Designing a minibinder for a Thiothrix DUF4258 domain-containing protein

Target sequence: MTPHQAKAILNDLASDGQRVFFTRHAEQRMVEREITRMQVLRCLQVGSFEEEPAKDARGNWAMRLRMFTAGEYIRVALAIDEDQHGNLAVIITVI

Starting binder sequence: SQREYAERFTRSIFGSLFRAASPGERERLKRLARERDKAGLAELLKKVGERSPDDLAALLAAFLDEADLDEAIEFFAEQ

Predicted starting complex, target first:
């Protein structure tokens, strides 16, 4: 998976967010950092790769995006996976 | 459900950490989980994560909170 292919998938998933899943850990980090779902979805669409897509030992495409907002960077670590309904994203944490 | 999927994904990360651990570390992880020793579990998972080639697992292991440790206890006690 290339960075261009990943951004195309992420832009599609972030348009409505129904196929963007958040781990409990990611949700807790969002509370601690005061980062909203909207900011995470925007980071998927307009963020730059800090770590480009790489296939991990679990068979998922792992990556990390960053976006400058409100005077600081937020970073989103995620995996792209696929099920019977298509592509989905799992937000593992925000930094 | 989305929640169930996200939970299975988190467990797969703990699995990745377990596979990255040495045989001795795997036995310690199981013992610490069965004893519900959160501090010991957190310390050992952080050490294992620092050596893990799985970037997402390494990140999670570095930032585990109390609820993550509850989930880790359940996972590693089953191993």
């Amino acid at each position: 998976m290339t960075p261009h292919q990943a951004k195309a998938i992420l832009n599609d998933l972030a348009s409505d967010g129904q196929r963007v899943f958040f781990t409990r850990h990611a949700e807790q980090r969002m509370v601690e950092r005061e980062i909203t779902r909207m900011q995470v979805l925007r980071c998927l669409q307009v963020g730059s790769f800090e770590e480009e897509p790489a296939k991990d030992a679990r068979g998922n495409w792992a990556m990390r995006l960053r976006m400058f907002t409100a005077g600081e960077y937020i970073r989103v670590a995620l995996a792209i996976d696929e099920d019977q309904h298509g592509n989905l994203a799992v937000i593992i944490t925000v930094i | 459900s989305q929640r169930e999927y996200a939970e299975r994904f988190t467990r797969s990360i703990f699995g990745s950490l377990f596979r990255a651990a040495s045989p001795g570390e795997r036995e310690r992880l199981k013992r610490l989980a069965r004893e519900r020793d959160k501090a010991g579990l957190a310390e050992l998972l952080k050490k294992v994560g620092e050596r893990s080639p799985d970037d997402l697992a390494a990140l999670l292991a570095a930032f585990l909170d109390e609820a993550d440790l509850d989930e880790a206890i359940e996972f590693f006690a089953e191993q």

Every structure and binding outcome here comes from a prediction model, and none has been measured in the laboratory.

1. Problem: Judge the I13S design: does predicted binding drop? Solution: Yes, it drops sharply. Binder I13, in helix 1, packs against target I92; with serine, the model cannot place the binder confidently. A small polar group is probably a poor cover for that hydrophobic spot. The starting sequence remains the working design.

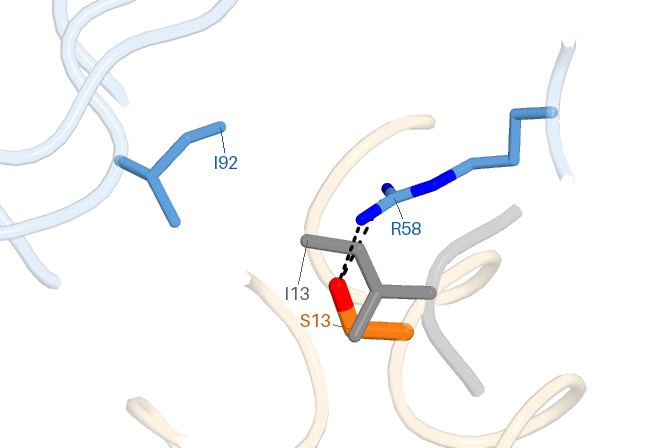
Binder mutation I13S near target R58 and I92, with the old side chain gray, the new one orange and target residues blue. The close-ups each come from a single predicted structure, whose polar contacts are dashed; the text follows the consensus of the predictions, so the two can differ.

2. Problem: Does A6Q leave the target bound more firmly in the model than the working design does? Solution: No, far less firmly. Binder A6, in helix 1, rests against target T23, and glutamine yields no dependable complex. The longer side chain may simply not fit, and alanine stays.

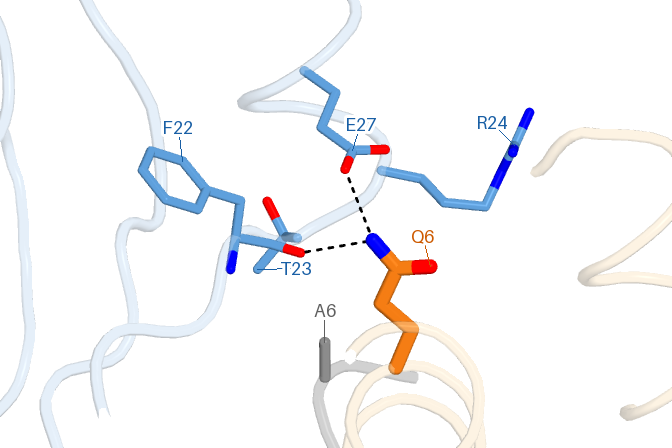
A6Q beside target F22, T23, R24 and E27.

3. Problem: What's the verdict on R3L with L56I? Solution: Unfavourable, with much weaker predicted binding. Binder R3 forms a salt bridge with target E27, while L56, in helix 4, nestles among target A62, A77, L78, A79 and I92. The new binder's position is uncertain. Either the lost charge or isoleucine's different branching could be responsible, and neither is kept.

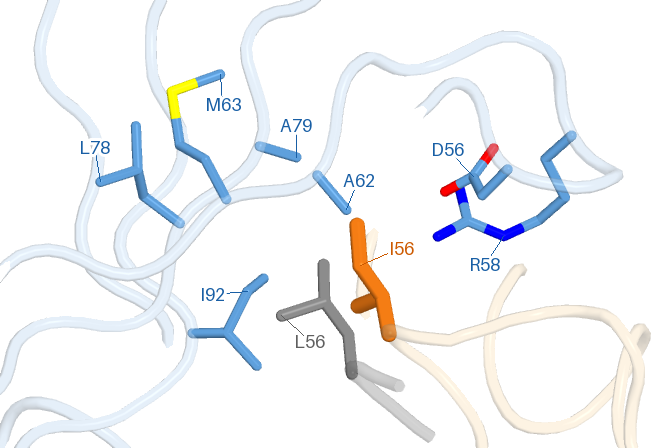
L56I among target A62, L78, A79 and I92.

4. Problem: Judge Y5D with L60M: does modelled binding drop? Solution: Yes, steeply. Binder Y5 lies against target F21, L88 and V90 and hydrogen-bonds to D81; aspartate holds no lasting contact. Binder M60 still touches target H25, as leucine does, but binder I13 loses target I92. Replacing the ring with a negative charge near D81 seems the likelier culprit. Both mutations are discarded.

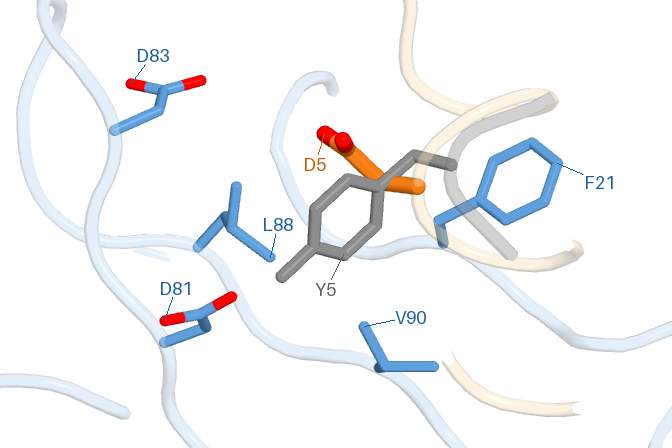
Y5D near target F21, D81, L88 and V90.

5. Problem: Is the target predicted to be held more firmly with L56R and L59M? Solution: No, less firmly. Binder R56 gains a salt bridge to target D56, but approaches the like-charged R58 and gives up A62, A77 and L78. Binder M59 packs on target A62, M63 and A77, where leucine only grazes the surface. Helix 4 gains contact with target I92 through L60, while binder F9 and I13 lose contacts. A charge in this hydrophobic patch may outweigh the gains, and the working design stands.

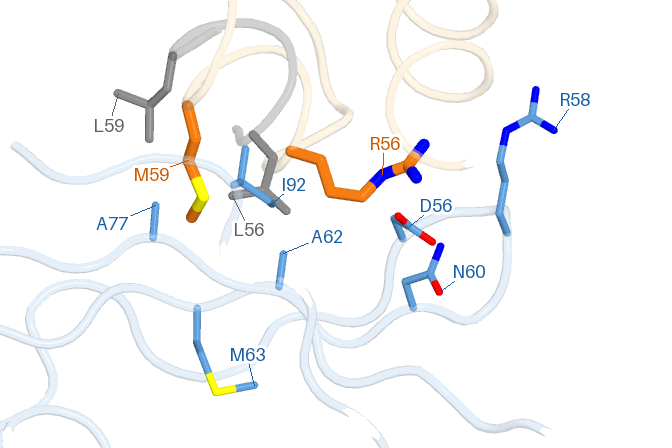
L56R and L59M near target D56, R58, A62, M63, A77 and I92.

6. Problem: What's the verdict on F9L with D68R? Solution: Strongly unfavourable for predicted binding. Binder F9 covers target R58, N60, A79, V90 and I92; binder D68, in helix 5, pairs with target R24 and hydrogen-bonds to H25. No reliable arrangement emerges after the change. Arginine could repel R24, and leucine could fit poorly; both are dropped.

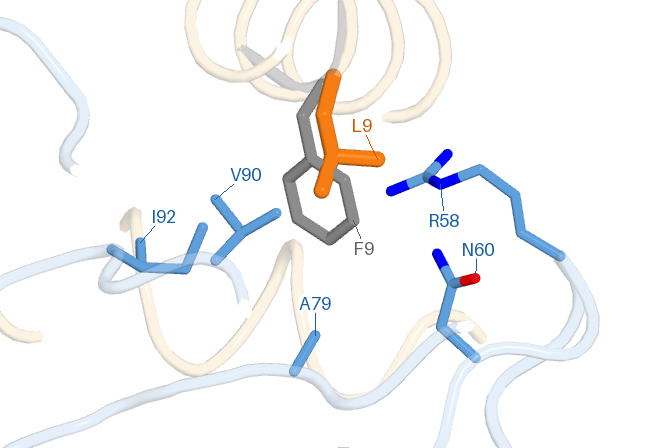
F9L near target R58, N60, A79, V90 and I92.

7. Problem: Judge Q2L with L60M: does predicted binding drop? Solution: Yes, it drops. Binder L2 keeps glutamine's packing on target F21 but cannot make its hydrogen bond to the Q18 backbone. Binder M60 retains target H25, and binder I13 again loses target I92. The blame cannot be divided, and neither mutation stays.

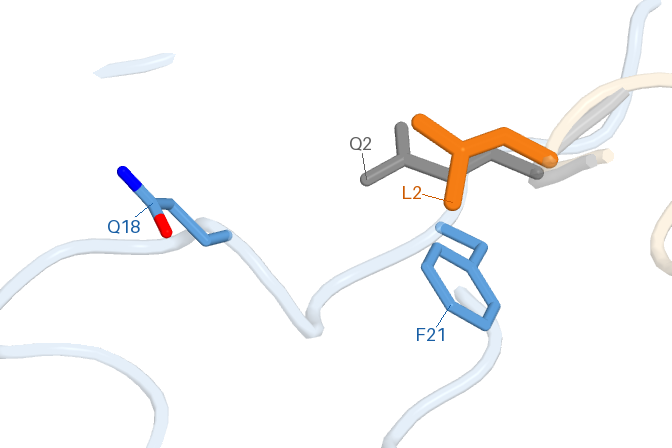
Q2L beside target Q18 and F21.

8. Problem: Do L59Y and E71D give a firmer modelled hold on the target? Solution: No, a looser one. Binder Y59 improves on leucine's glancing contact, packing on target R64 and I95 and hydrogen-bonding to R64. Binder D71, shorter than glutamate, loses the salt bridge to target R24. The added contacts bring no net benefit, so the working design is unchanged.

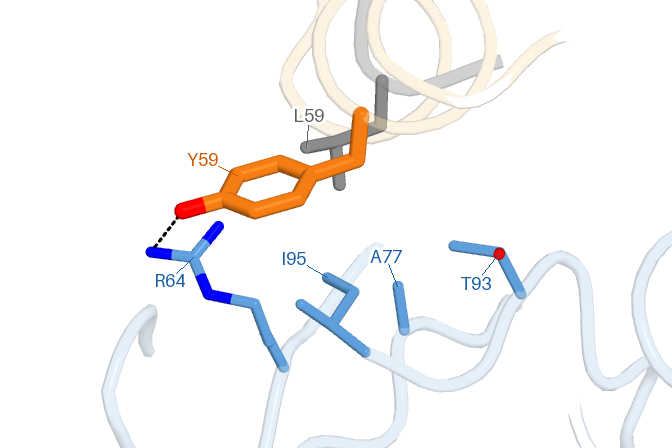
L59Y near target R64, A77, T93 and I95.

9. Problem: What's the verdict on D65S? Solution: Unfavourable, with a large loss of predicted binding. This binder loop residue trades its salt bridge with target R24 for a hydrogen bond to Q28. Binder A67 also loses its packing on R24, and D68 its salt bridge, suggesting that D65 organizes this whole cluster. Aspartate stays.

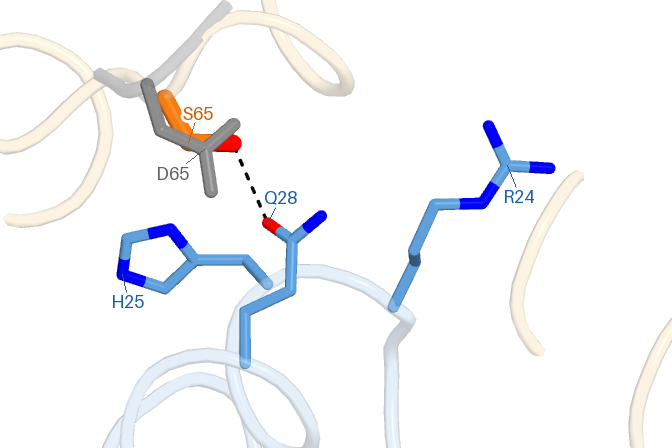
D65S near target R24, H25 and Q28.

10. Problem: Judge D55E with L59S: does predicted binding drop? Solution: No, it climbs. Binder E55 keeps the salt bridge to target R64 and now touches E51, despite their like charges. Binder S59, like leucine, only brushes the target. Elsewhere, binder S12 settles against target R58, and binder F63 against target R29 and I95. A smaller residue at 59 may let the surfaces seat better, though it is not tested alone. Both mutations enter the working design.

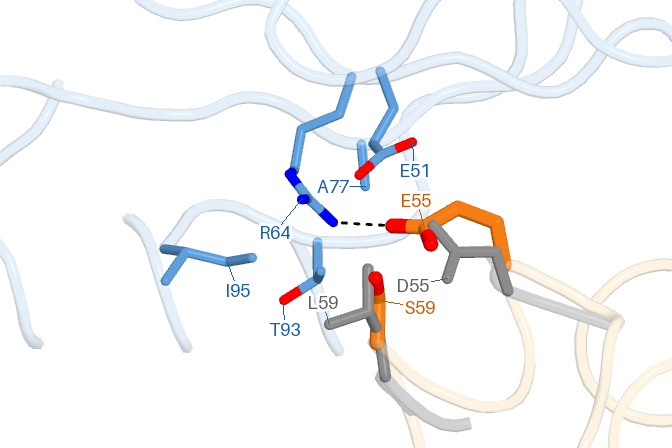
D55E and L59S near target E51, R64, A77, T93 and I95.

11. Problem: With E55D and F63D, is the target bound more firmly in the model? Solution: Yes, more firmly. Binder position 55 reverts to aspartate with the same contacts. In the binder loop, D63 exchanges phenylalanine's packing on target R29 and I95 for a salt bridge and a backbone hydrogen bond to R29. That charge pairing is the likelier source of the gain. Both mutations are carried forward.

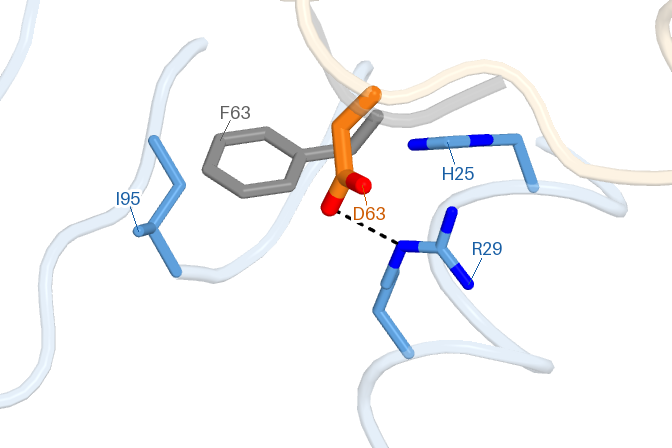
F63D near target H25, R29 and I95.

12. Problem: What's the verdict on D63E? Solution: Neutral, with predicted binding about unchanged. Binder E63 preserves the salt bridge to target R29 and replaces the backbone hydrogen bond with bonds to target H25 and T93. Charge appears to matter more than length here. The working design keeps D63.

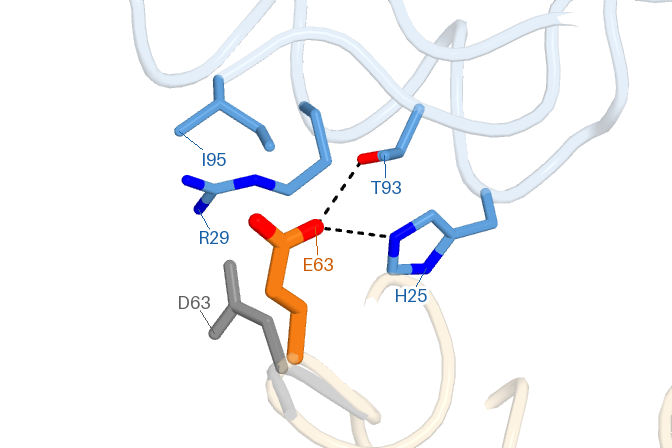
D63E near target H25, R29, T93 and I95.

13. Problem: Judge Q2N with D55I: does modelled binding drop? Solution: No, it holds roughly steady. Binder N2 still touches target F21 but misses the Q18 backbone. Binder I55 forfeits the salt bridge to target R64 and packs on E51, A62 and M63, while binder S59 hydrogen-bonds to R64. Losses and gains seem to balance, and neither mutation is adopted.

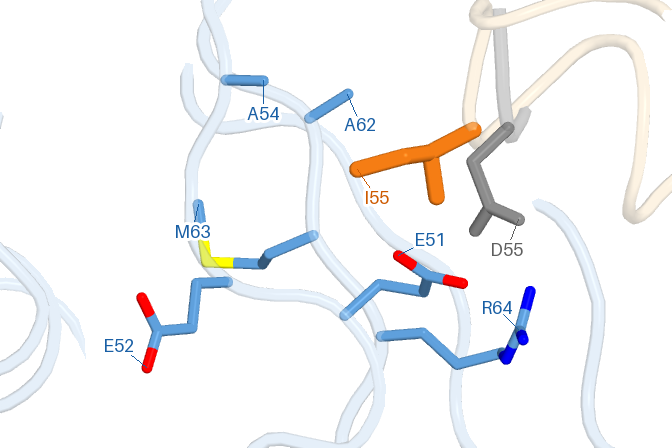
D55I near target E51, A62, M63 and R64.

14. Problem: Do A6S and E71D tighten the predicted hold on the target? Solution: No, it is about as firm. Binder S6 packs on target T23 as alanine does, consistent with a need for small size. Binder D71 loses target R24, and binder E7 loses its hydrogen bond to the R24 backbone, so these contacts look dispensable here. The working design stands.

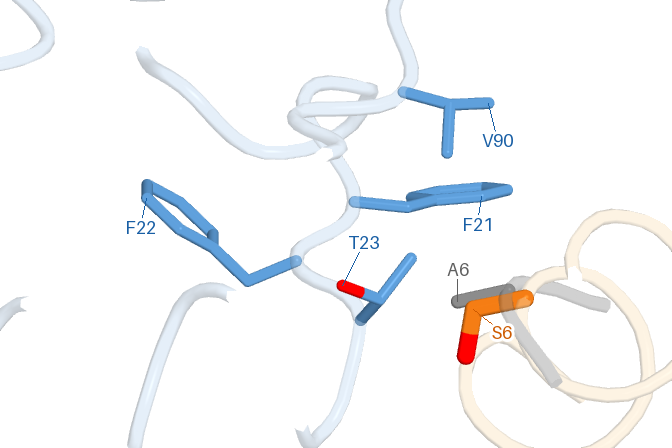
A6S near target F21, F22, T23 and V90.

15. Problem: What's the verdict on D55I alone? Solution: Neutral, with predicted binding much the same. Binder I55 again swaps the salt bridge to target R64 for packing on E51, A62 and M63. Binder S59 bonds to target R64 and binder D63 to target H25, while binder Q2 releases target Q18. Shedding the repulsion from E51 may help offset the lost bridge. D55 is retained.

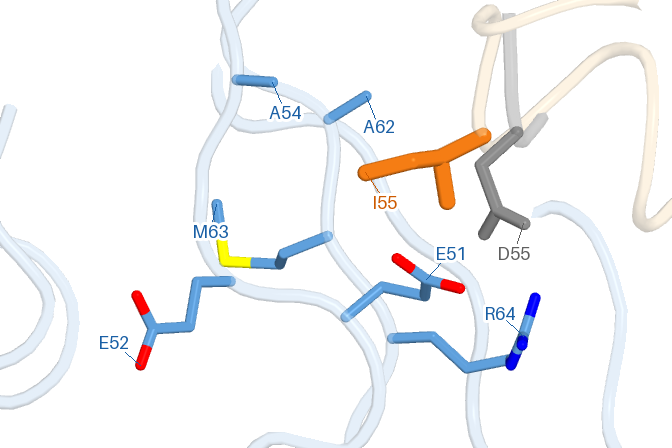
D55I alone, near target E51, A62, M63 and R64.

16. Problem: Judge F9Y with I13W: does predicted binding drop? Solution: Yes, drastically. Binder F9 and I13 sit a helical turn apart, and both touch target I92. With both enlarged, the model finds no convincing placement. Crowding is plausible, as is a poorly accommodated tyrosine hydroxyl. Neither mutation is kept.

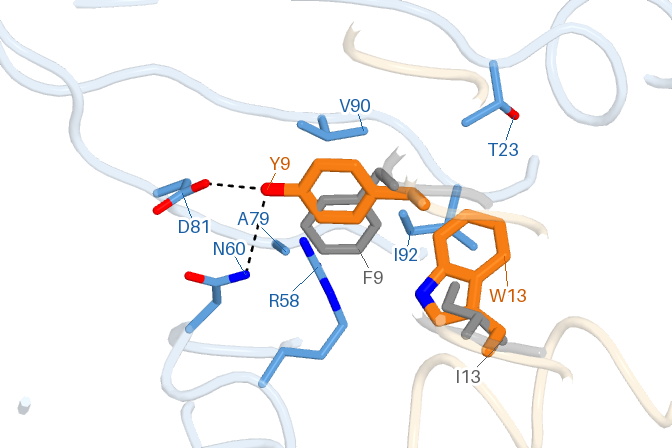
F9Y and I13W near target R58, N60, A79, V90 and I92.

17. Problem: Does F9M leave the target more firmly bound in the model? Solution: Yes, more firmly. Binder M9 keeps phenylalanine's packing on target A79, V90 and I92 but lets go of N60. The contacts alone do not explain the gain; a flexible, unbranched chain may follow this surface better. F9M joins the working design.

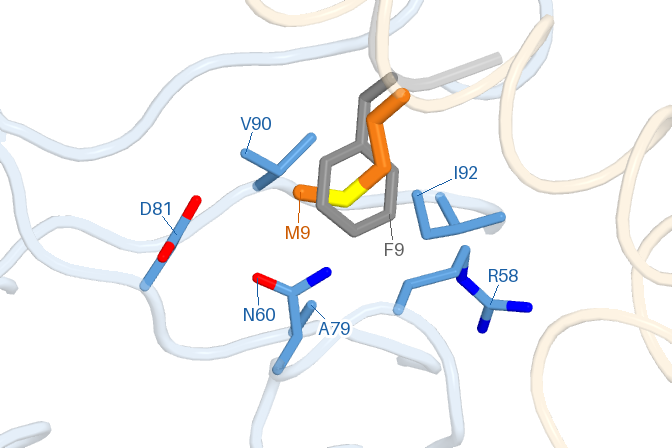
F9M near target N60, A79, V90 and I92.

18. Problem: What's the verdict on Y5R with A67G? Solution: Unfavourable, with weaker predicted binding. Binder R5 forms salt bridges with target D81 and D83 and keeps F21 and L88, but loses V90. Binder G67 nearly loses touch with target R24, and binder E7 loses its bond to that residue's backbone. Reduced packing or glycine's loosening of helix 5 may be responsible. Both mutations are set aside.

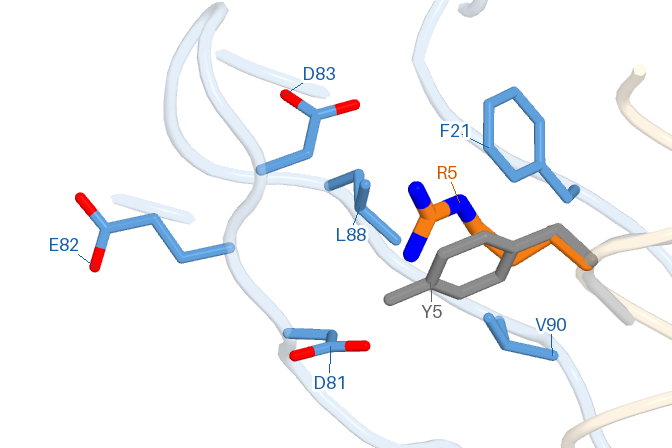
Y5R near target F21, D81, D83, L88 and V90.

The best design overall is design 17, which differs from the start by F9M, L59S and F63D and is predicted to bind far better, with a confidently modelled interface.

Final binder sequence: SQREYAERMTRSIFGSLFRAASPGERERLKRLARERDKAGLAELLKKVGERSPDDLAASLAADLDEADLDEAIEFFAEQ

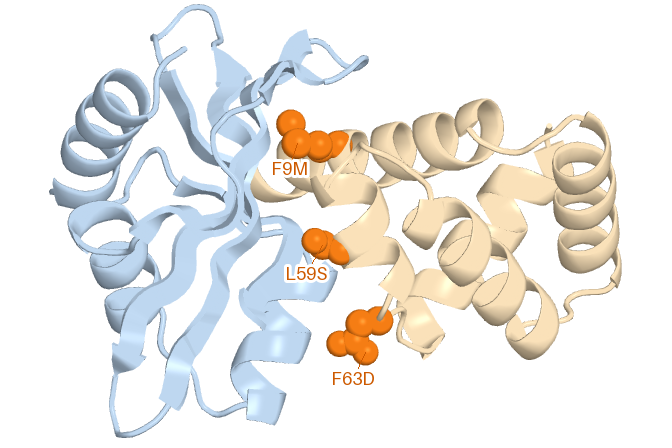
The final complex, with the target pale blue, the binder pale orange and the side chains that differ from the start as orange spheres.

The predictions favor hydrophobic cover for the target's strands: binder Y5 over target F21, L88 and V90, binder M9 and I13 around target I92, and binder L56 in the patch around target A62, A77 and A79. Binder position 6 is best kept small against target T23, and serine serves well at 59. They also favor acidic partners for the target's helical arginines: binder D65, supported by D68, at target R24, and aspartate or glutamate at binder 63 for target R29. Binder positions 55 and 71 are more forgiving.

The predictions argue against serine at binder 13 or 65 and glutamine at 6. From paired mutations, and so less certainly, they also discourage charges at 5 or 56, a positive charge at 68, and enlarging 9 and 13 together.